# Design review: a nanobody against ribosomal protein uS8

The surface this nanobody covers includes one face of a helix, the exposed edge of the following strand, and a neighbouring patch of loop and helix. It belongs to small ribosomal subunit protein uS8 from an unclassified Candidatus Saccharibacteria organism.

Target sequence: MFDPIADMLTRIRNAAAVGKTWVDVPYSKPKAAIADVLTRHGYLRSYQVTDDDKPVVRLQLSEEDQPNPITQVHRVSKPGRRVYTPAEDIPTVLRGRGMVILSTSSGIMSGAQARQQGVGGEIMCKVW

Starting nanobody: QVQLVESGGGLVQAGGSLRLSCAASESNFSSYEFGWFRQAPGPEREFVATISGDDDDAYYRNSVKGRFTISRDNAKNTVYLQMNNMKPEDTAVYYCAAYEILSKRAGIAKIYWGQGTQVTVSS

A model of the two together, with the target as the first chain:
């Protein structure tokens, strides 16, 4: 069973574990949206969708000699087992030191943003 | 590339207040989304608050809601974090961050960091 989001998260985790400063993943709108949430919450330095026949999302993790801000990334909802939450039940990670990323009717966003907007959704992953 | 300089850190007693400032060097200040992050000794840098560039919507980590307020002054190119009712667990180096969509159509975005300012809350 293909899980392209799990593939993205695995590539990020593996690159972070070996101290790589960047990693590419095959492009999709959900992956670019996850990269955007990660960047605006400081887990990536930047991202770029390349402009070619088979685009990738190029993720900049850290500079050389800098610690990687991602300690862990964990897939929650999977194609064969979706996990949903209402806004009031959105979990916290490490007592708020990490975040969840949700897919909501208003787009992919952090748990903090979803809670503020009063929207629930599918829990895509947890990051810390 | 935007440069960010935080100020206003220091020592405060529990229950006290501080106001952090973040001066930004770019003339396109209003196009950035800004945030405050903090890093206590040992643990990772954690999100505190963010403010959008287009309508000044703000959101906060749950433990600071009602105590902290992020705001921006586009005329002064400055972002603020008003911290009230401070607790010892708020002790950290506070970083200002700027998030820029370089091309929404091309899917390019980047985050920039300041150097940080120390905040210490004594019990």
């Amino acid at each position: 069973m293909f899980d392209p989001i799990a593939d993205m998260l695995t590539r990020i985790r593996n690159a972070a574990a070996v101290g790589k400063t960047w990693v590419d993943v095959p492009y999709s709108k959900p992956k670019a949206a996850i990269a955007d949430v990660l960047t605006r919450h400081g887990y990536l330095r930047s991202y770029q969708v390349t402009d070619d026949d088979k685009p990738v999302v190029r993720l900049q993790l850290s500079e050389e000699d800098q610690p990687n801000p991602i300690t862990q990334v964990h897939r929650v909802s999977k194609p064969g087992r979706r996990v949903y939450t209402p806004a009031e039940d959105i979990p916290t990670v490490l007592r708020g030191r990490g975040m969840v990323i949700l897919s909501t009717s208003s787009g992919i966003m952090s748990g903090a943003q979803a809670r503020q907007q009063g929207v629930g959704g599918e829990i895509m992953c947890k990051v810390w | 590339q935007v440069q960010l300089v935080e100020s206003g850190g220091g020592l405060v007693q529990a229950g006290g207040s501080l106001r952090l400032s973040c001066a930004a060097s770019e003339s396109n200040f209003s196009s950035y989304e800004f945030g405050w992050f903090r890093q206590a000794p040992g643990p990772e840098r954690e999100f505190v608050a963010t403010i959008s560039g287009d309508d000044d919507d703000a959101y906060y980590r749950n433990s600071v809601k009602g105590r902290f307020t992020i705001s921006r002054d586009n005329a002064k190119n400055t972002v603020y974090l008003q911290m009230n009712n401070m607790k010892p667990e708020d002790t950290a180096v506070y970083y200002c961050a700027a998030y820029e969509i370089l091309s929404k159509r091309a899917g390019i975005a980047k985050i920039y960091w300041g150097q940080g300012t120390q905040v210490t809350v004594s019990s």

All structures and binding changes here are computed, with nothing measured at the bench. Numbering is sequential along each chain and follows no antibody scheme.

In the starting model, the binder's CDR3 pairs backbone to backbone with target R45, Y47 and V49. Binder E33, F37, F47 and Y99 meet the target helix spanning D36 to H41, while binder Y59 and R61 reach the neighbouring patch. Each round is built on and compared with the baseline, meaning the best design so far.

## CDR2 and the strand edge

Round 1 makes Y59I+G107S+I108L+I111V on the binder: predicted binding is far down against the baseline. The original residues touch the target's H41 region, V49, Q48 and T39, but the variant cannot be placed reliably, so its contacts are unknown. No single swap can be blamed, and none is kept.

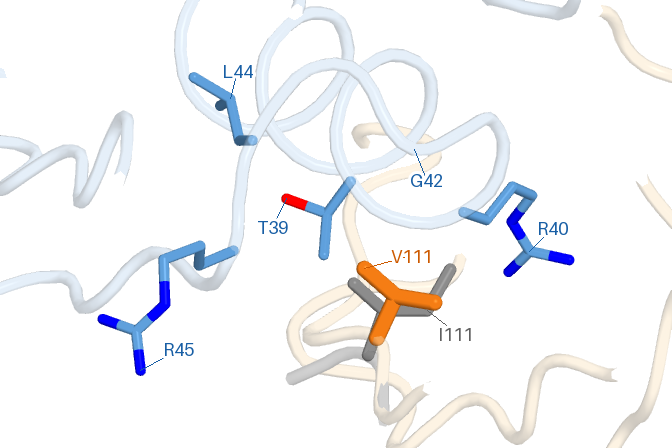
I111V, laid onto the earlier pose near target T39, R40 and R45, with the old side chain gray, the new one orange and target residues blue. The close-ups each come from a single predicted structure, whose polar contacts are dashed; the text follows the consensus of the predictions, so the two can differ.

In round 2, between the baseline and the I108S variant, the better predicted binder is the variant, by a wide margin. Both side chains lie against target Q48, so the contacts do not explain the gain. A small residue may simply sit more easily on this stretch of paired backbone. I108S enters the baseline.

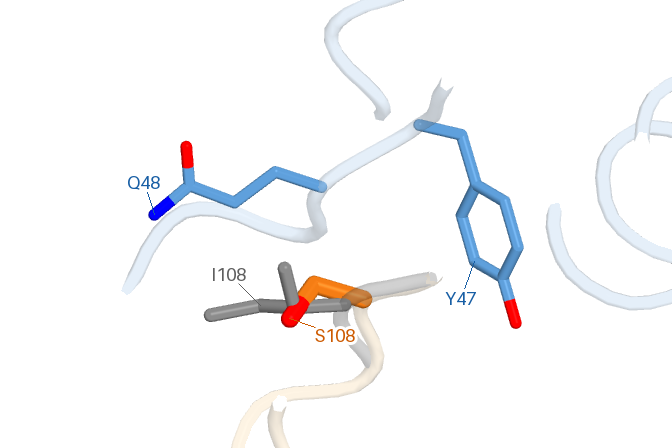
I108S beside target Y47 and Q48.

## CDR3 between helix and strand

Swap in I101R for round 3 and the nanobody ends up a stronger predicted binder. The isoleucine has no lasting contact with the target, whereas arginine forms a salt bridge to target D36. It also approaches the positive charge of target R40, but the attraction apparently outweighs that repulsion. I101R is carried forward.

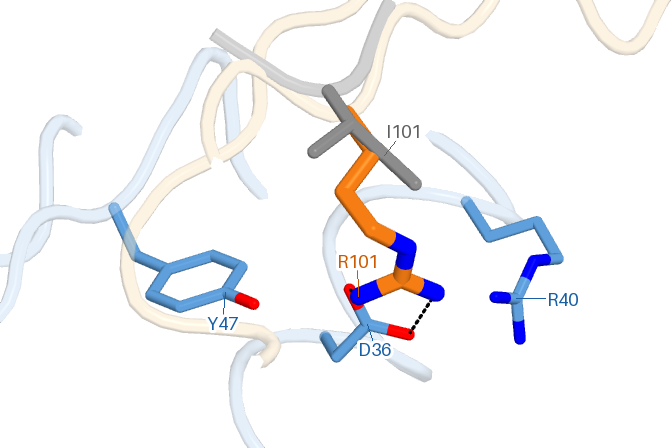
I101R with target D36, R40 and Y47.

After A109G in round 4, the binder is expected to hold the target about as tightly as the baseline does. Glycine gives up the alanine's packing against target Y47 but keeps the backbone hydrogen bond to it, which suggests that the methyl group adds little. The baseline keeps alanine.

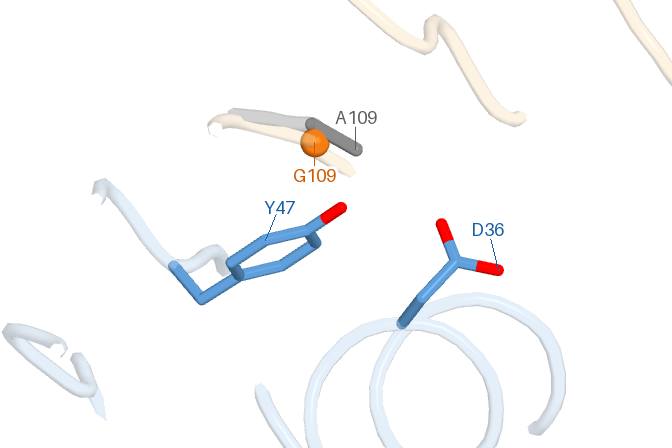
A109G near target D36 and Y47.

Round 5 puts K110Q on the binder: predicted binding is flat. Glutamine rests against target S46 just as lysine does, so the positive charge seems to matter little here. The swap is not kept.

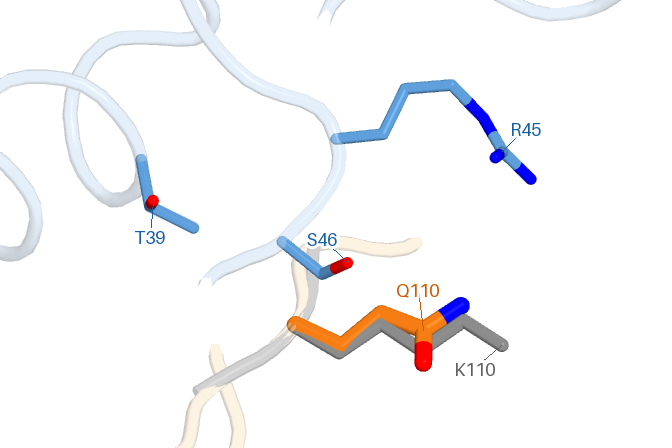
K110Q with target T39, R45 and S46.

Round 6 sets I111Q against the baseline, and the baseline is by far the better predicted binder. Isoleucine nestles against target T39 and R45. Glutamine keeps the backbone bond to R45 but trades that packing for a hydrogen bond to the backbone of target R40, while binder Y59 loses its hold on target H41 and A112. A polar amide seems a poor substitute for hydrophobic bulk here, and it is dropped.

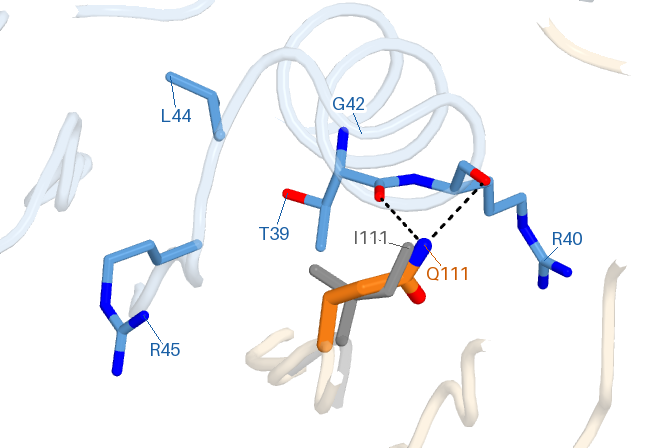
I111Q among target T39, R40, G42, L44 and R45.

Swap in A106T for round 7 and the design is predicted to bind much like the baseline. The alanine's backbone hydrogen bond to target Y47 gives way to a glancing contact with target V49, and binder Y99 gains packing against target D36. These changes may roughly cancel, and the baseline stands.

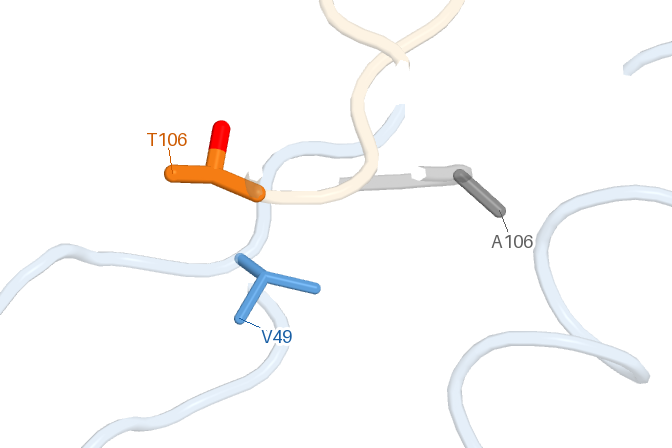
A106T near target V49, with the old binder laid onto the new pose.

After A109V in round 8, the modelled grip is far looser than the baseline's. Valine keeps the contacts with target Y47 and also reaches target T39. New contacts appear at binder F37, Y99 and S108, but Y99 loses its hydrogen bond to target D36, and binder E46 and R61 let go of target R97 and R95 respectively. Since glycine is tolerated, the likely cause is that a branched side chain crowds the site and shifts the binder. The swap is dropped.

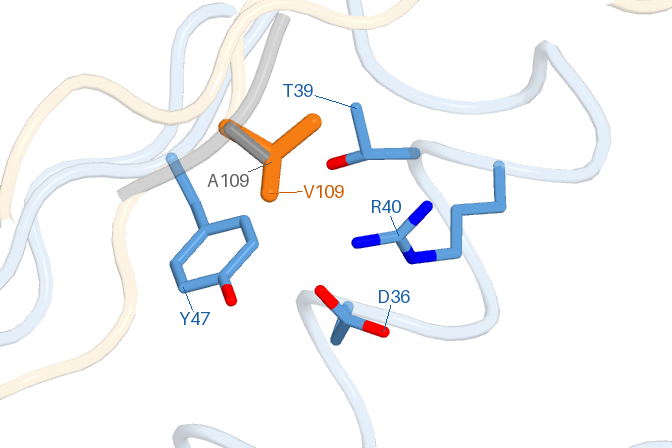
A109V with target D36, T39, R40 and Y47.

## The helical faces

Round 9 makes Y59W in the binder's CDR2: computed binding is level with the baseline. Tryptophan loses the tyrosine's hydrogen bond and packing with target H41 but still covers target A112, Q113 and Q116. An aromatic ring over that helix may be what counts. Tyrosine stays.

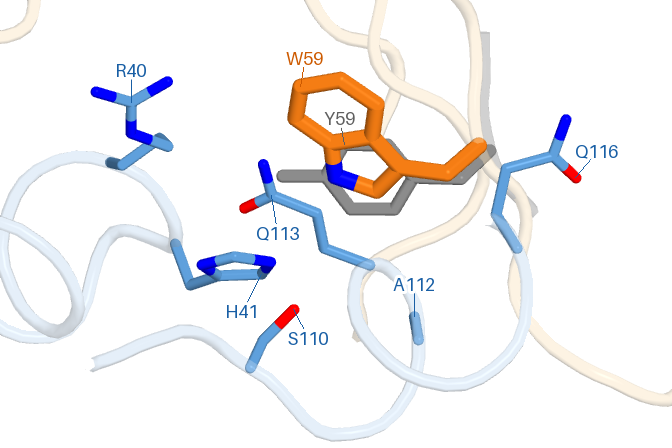
Y59W with target H41, A112, Q113 and Q116.

Of the baseline and round 10's R101F variant, the baseline is predicted to bind better. Phenylalanine only grazes target D36 and Y47, and the salt bridge to D36 is gone. Arginine now outperforms two hydrophobic residues at this CDR3 position, which points to the charge pair as its contribution. It stays.

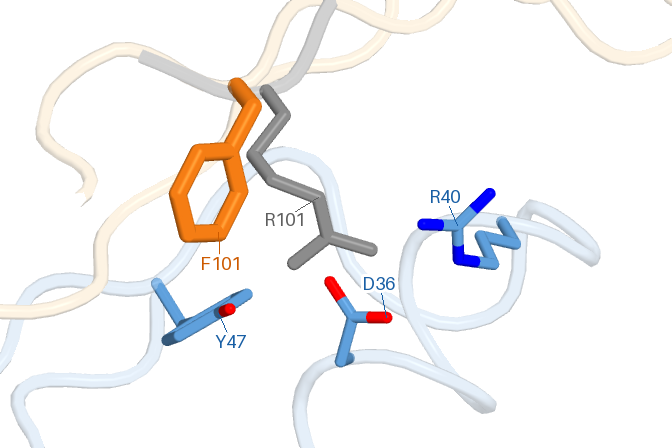
R101F near target D36, R40 and Y47.

Swap in I111V alone for round 11 and the result is a weaker predicted binder. Valine retains the contacts with target T39 and R45, and binder Y99 even gains packing against target D36, so no lost contact explains the drop. Being one carbon smaller, valine may fill the space less well. Isoleucine stays.

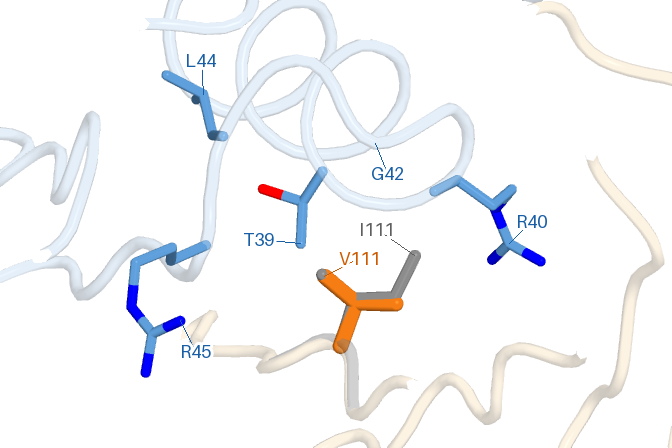
I111V among target T39, R40, G42, L44 and R45.

## CDR2 and CDR3 across the site

After G53K+A106T+S108A+A109G in round 12, the binder is predicted to hold on more tightly than the baseline. In CDR2, position 53 makes no stable target contact before or after. In CDR3, T106 leans on target V49 in place of the backbone bond to target Y47, A108 still meets target Q48, and G109 keeps only its backbone bond to Y47. A106T and A109G are each neutral alone, and the other swaps are not isolated, so the credit belongs to the set. All four enter the baseline.

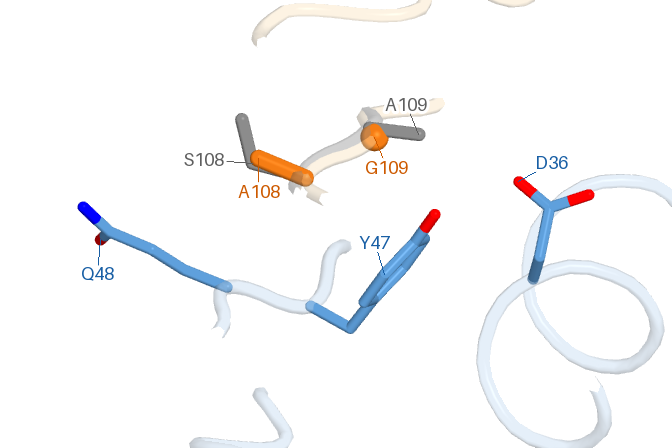
A109G and S108A with target D36, Y47 and Q48.

Round 13 puts I111E on the binder: predicted binding is sharply down. The baseline's isoleucine touches target T39, R40 and R45, while the variant has no dependable bound model. The nearby arginines might seem to invite an acid, but burying a charge where hydrocarbon fits probably costs too much. The swap is dropped.

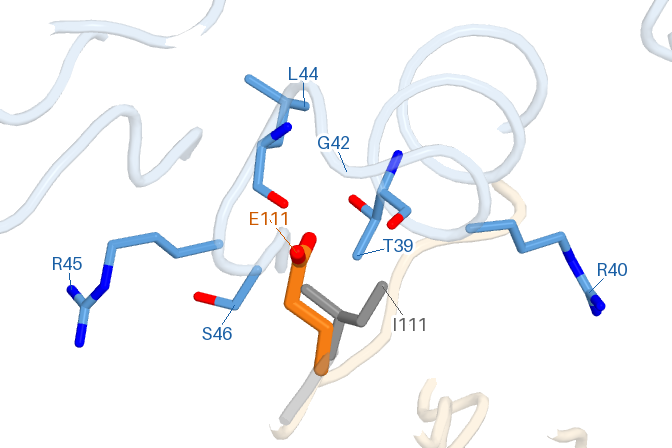
I111E, laid onto the earlier pose near target T39, R40 and R45.

Between the baseline and Y99W in round 14, the prediction strongly favors the baseline. This CDR3 tyrosine hydrogen-bonds to target D36 and lies across target T39 and R40. Tryptophan is bulkier and lacks the hydroxyl, and either difference could matter, but its placement is too uncertain to tell. Tyrosine stays.

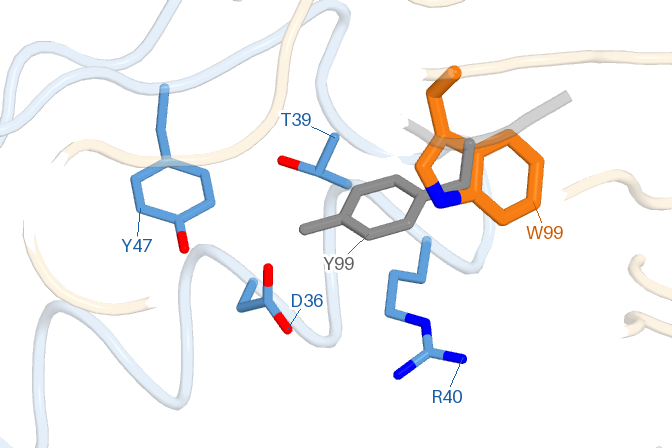
Y99W with target D36, T39, R40 and Y47.

Swap I111V into the updated baseline for round 15 and the binder again ends up weaker in the prediction. Valine keeps the contacts with target T39 and R45 but loses the one with target R40, supporting the idea that it underfills the site. It is not kept.

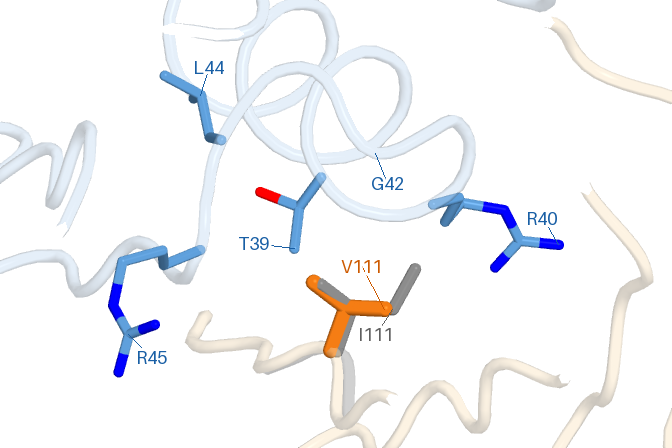
I111V beside target T39, R40 and R45.

After Y59D in round 16, the binder is expected to hold the target more loosely than the baseline does. Aspartate hydrogen-bonds to target Q116, as does the backbone of binder A58, but the bond to target H41 and the ring's broad packing are lost. The new polar contacts apparently cannot replace that coverage, and tyrosine stays.

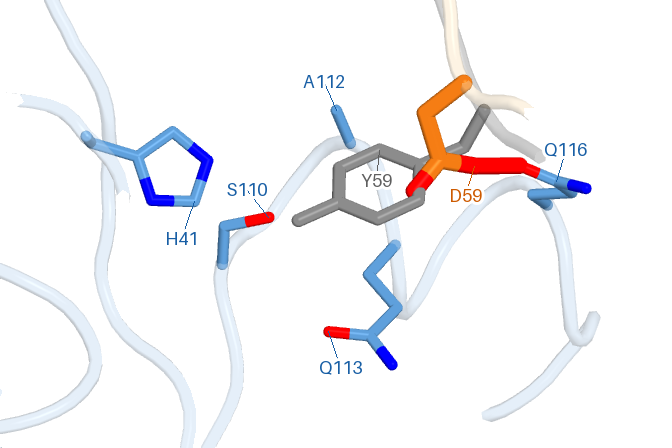
Y59D with target H41, A112, Q113 and Q116.

## The whole interface

The best design is the one from round 12, which differs from the start by G53K+I101R+A106T+I108A+A109G. It is predicted to bind far better than the starting nanobody, with a confidently modelled interface.

Final sequence: QVQLVESGGGLVQAGGSLRLSCAASESNFSSYEFGWFRQAPGPEREFVATISKDDDDAYYRNSVKGRFTISRDNAKNTVYLQMNNMKPEDTAVYYCAAYERLSKRTGAGKIYWGQGTQVTVSS

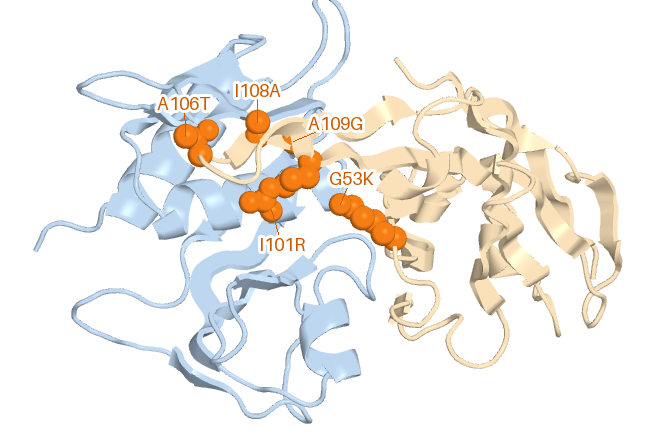
The final complex, with the target pale blue, the binder pale orange and the side chains that differ from the start as orange spheres.

The predictions favor a binder whose CDR3 backbone, at positions 107, 109 and 111, pairs with the target's strand edge. Along that stretch they favor serine or alanine at 108, glycine or alanine at 109, and isoleucine at 111, while 110 accepts lysine or glutamine. Target D36 is best served by binder Y99 and R101, and the target helix around Q113 by an aromatic ring at binder position 59. Binder E33, F37, F47 and R61 keep their contacts from start to finish, though no swap tests them.

The predictions argue against extra bulk at binder positions 99 and 109, isoleucine at 108, a hydrophobic residue at 101, aspartate at 59, and a smaller, polar or acidic replacement for I111.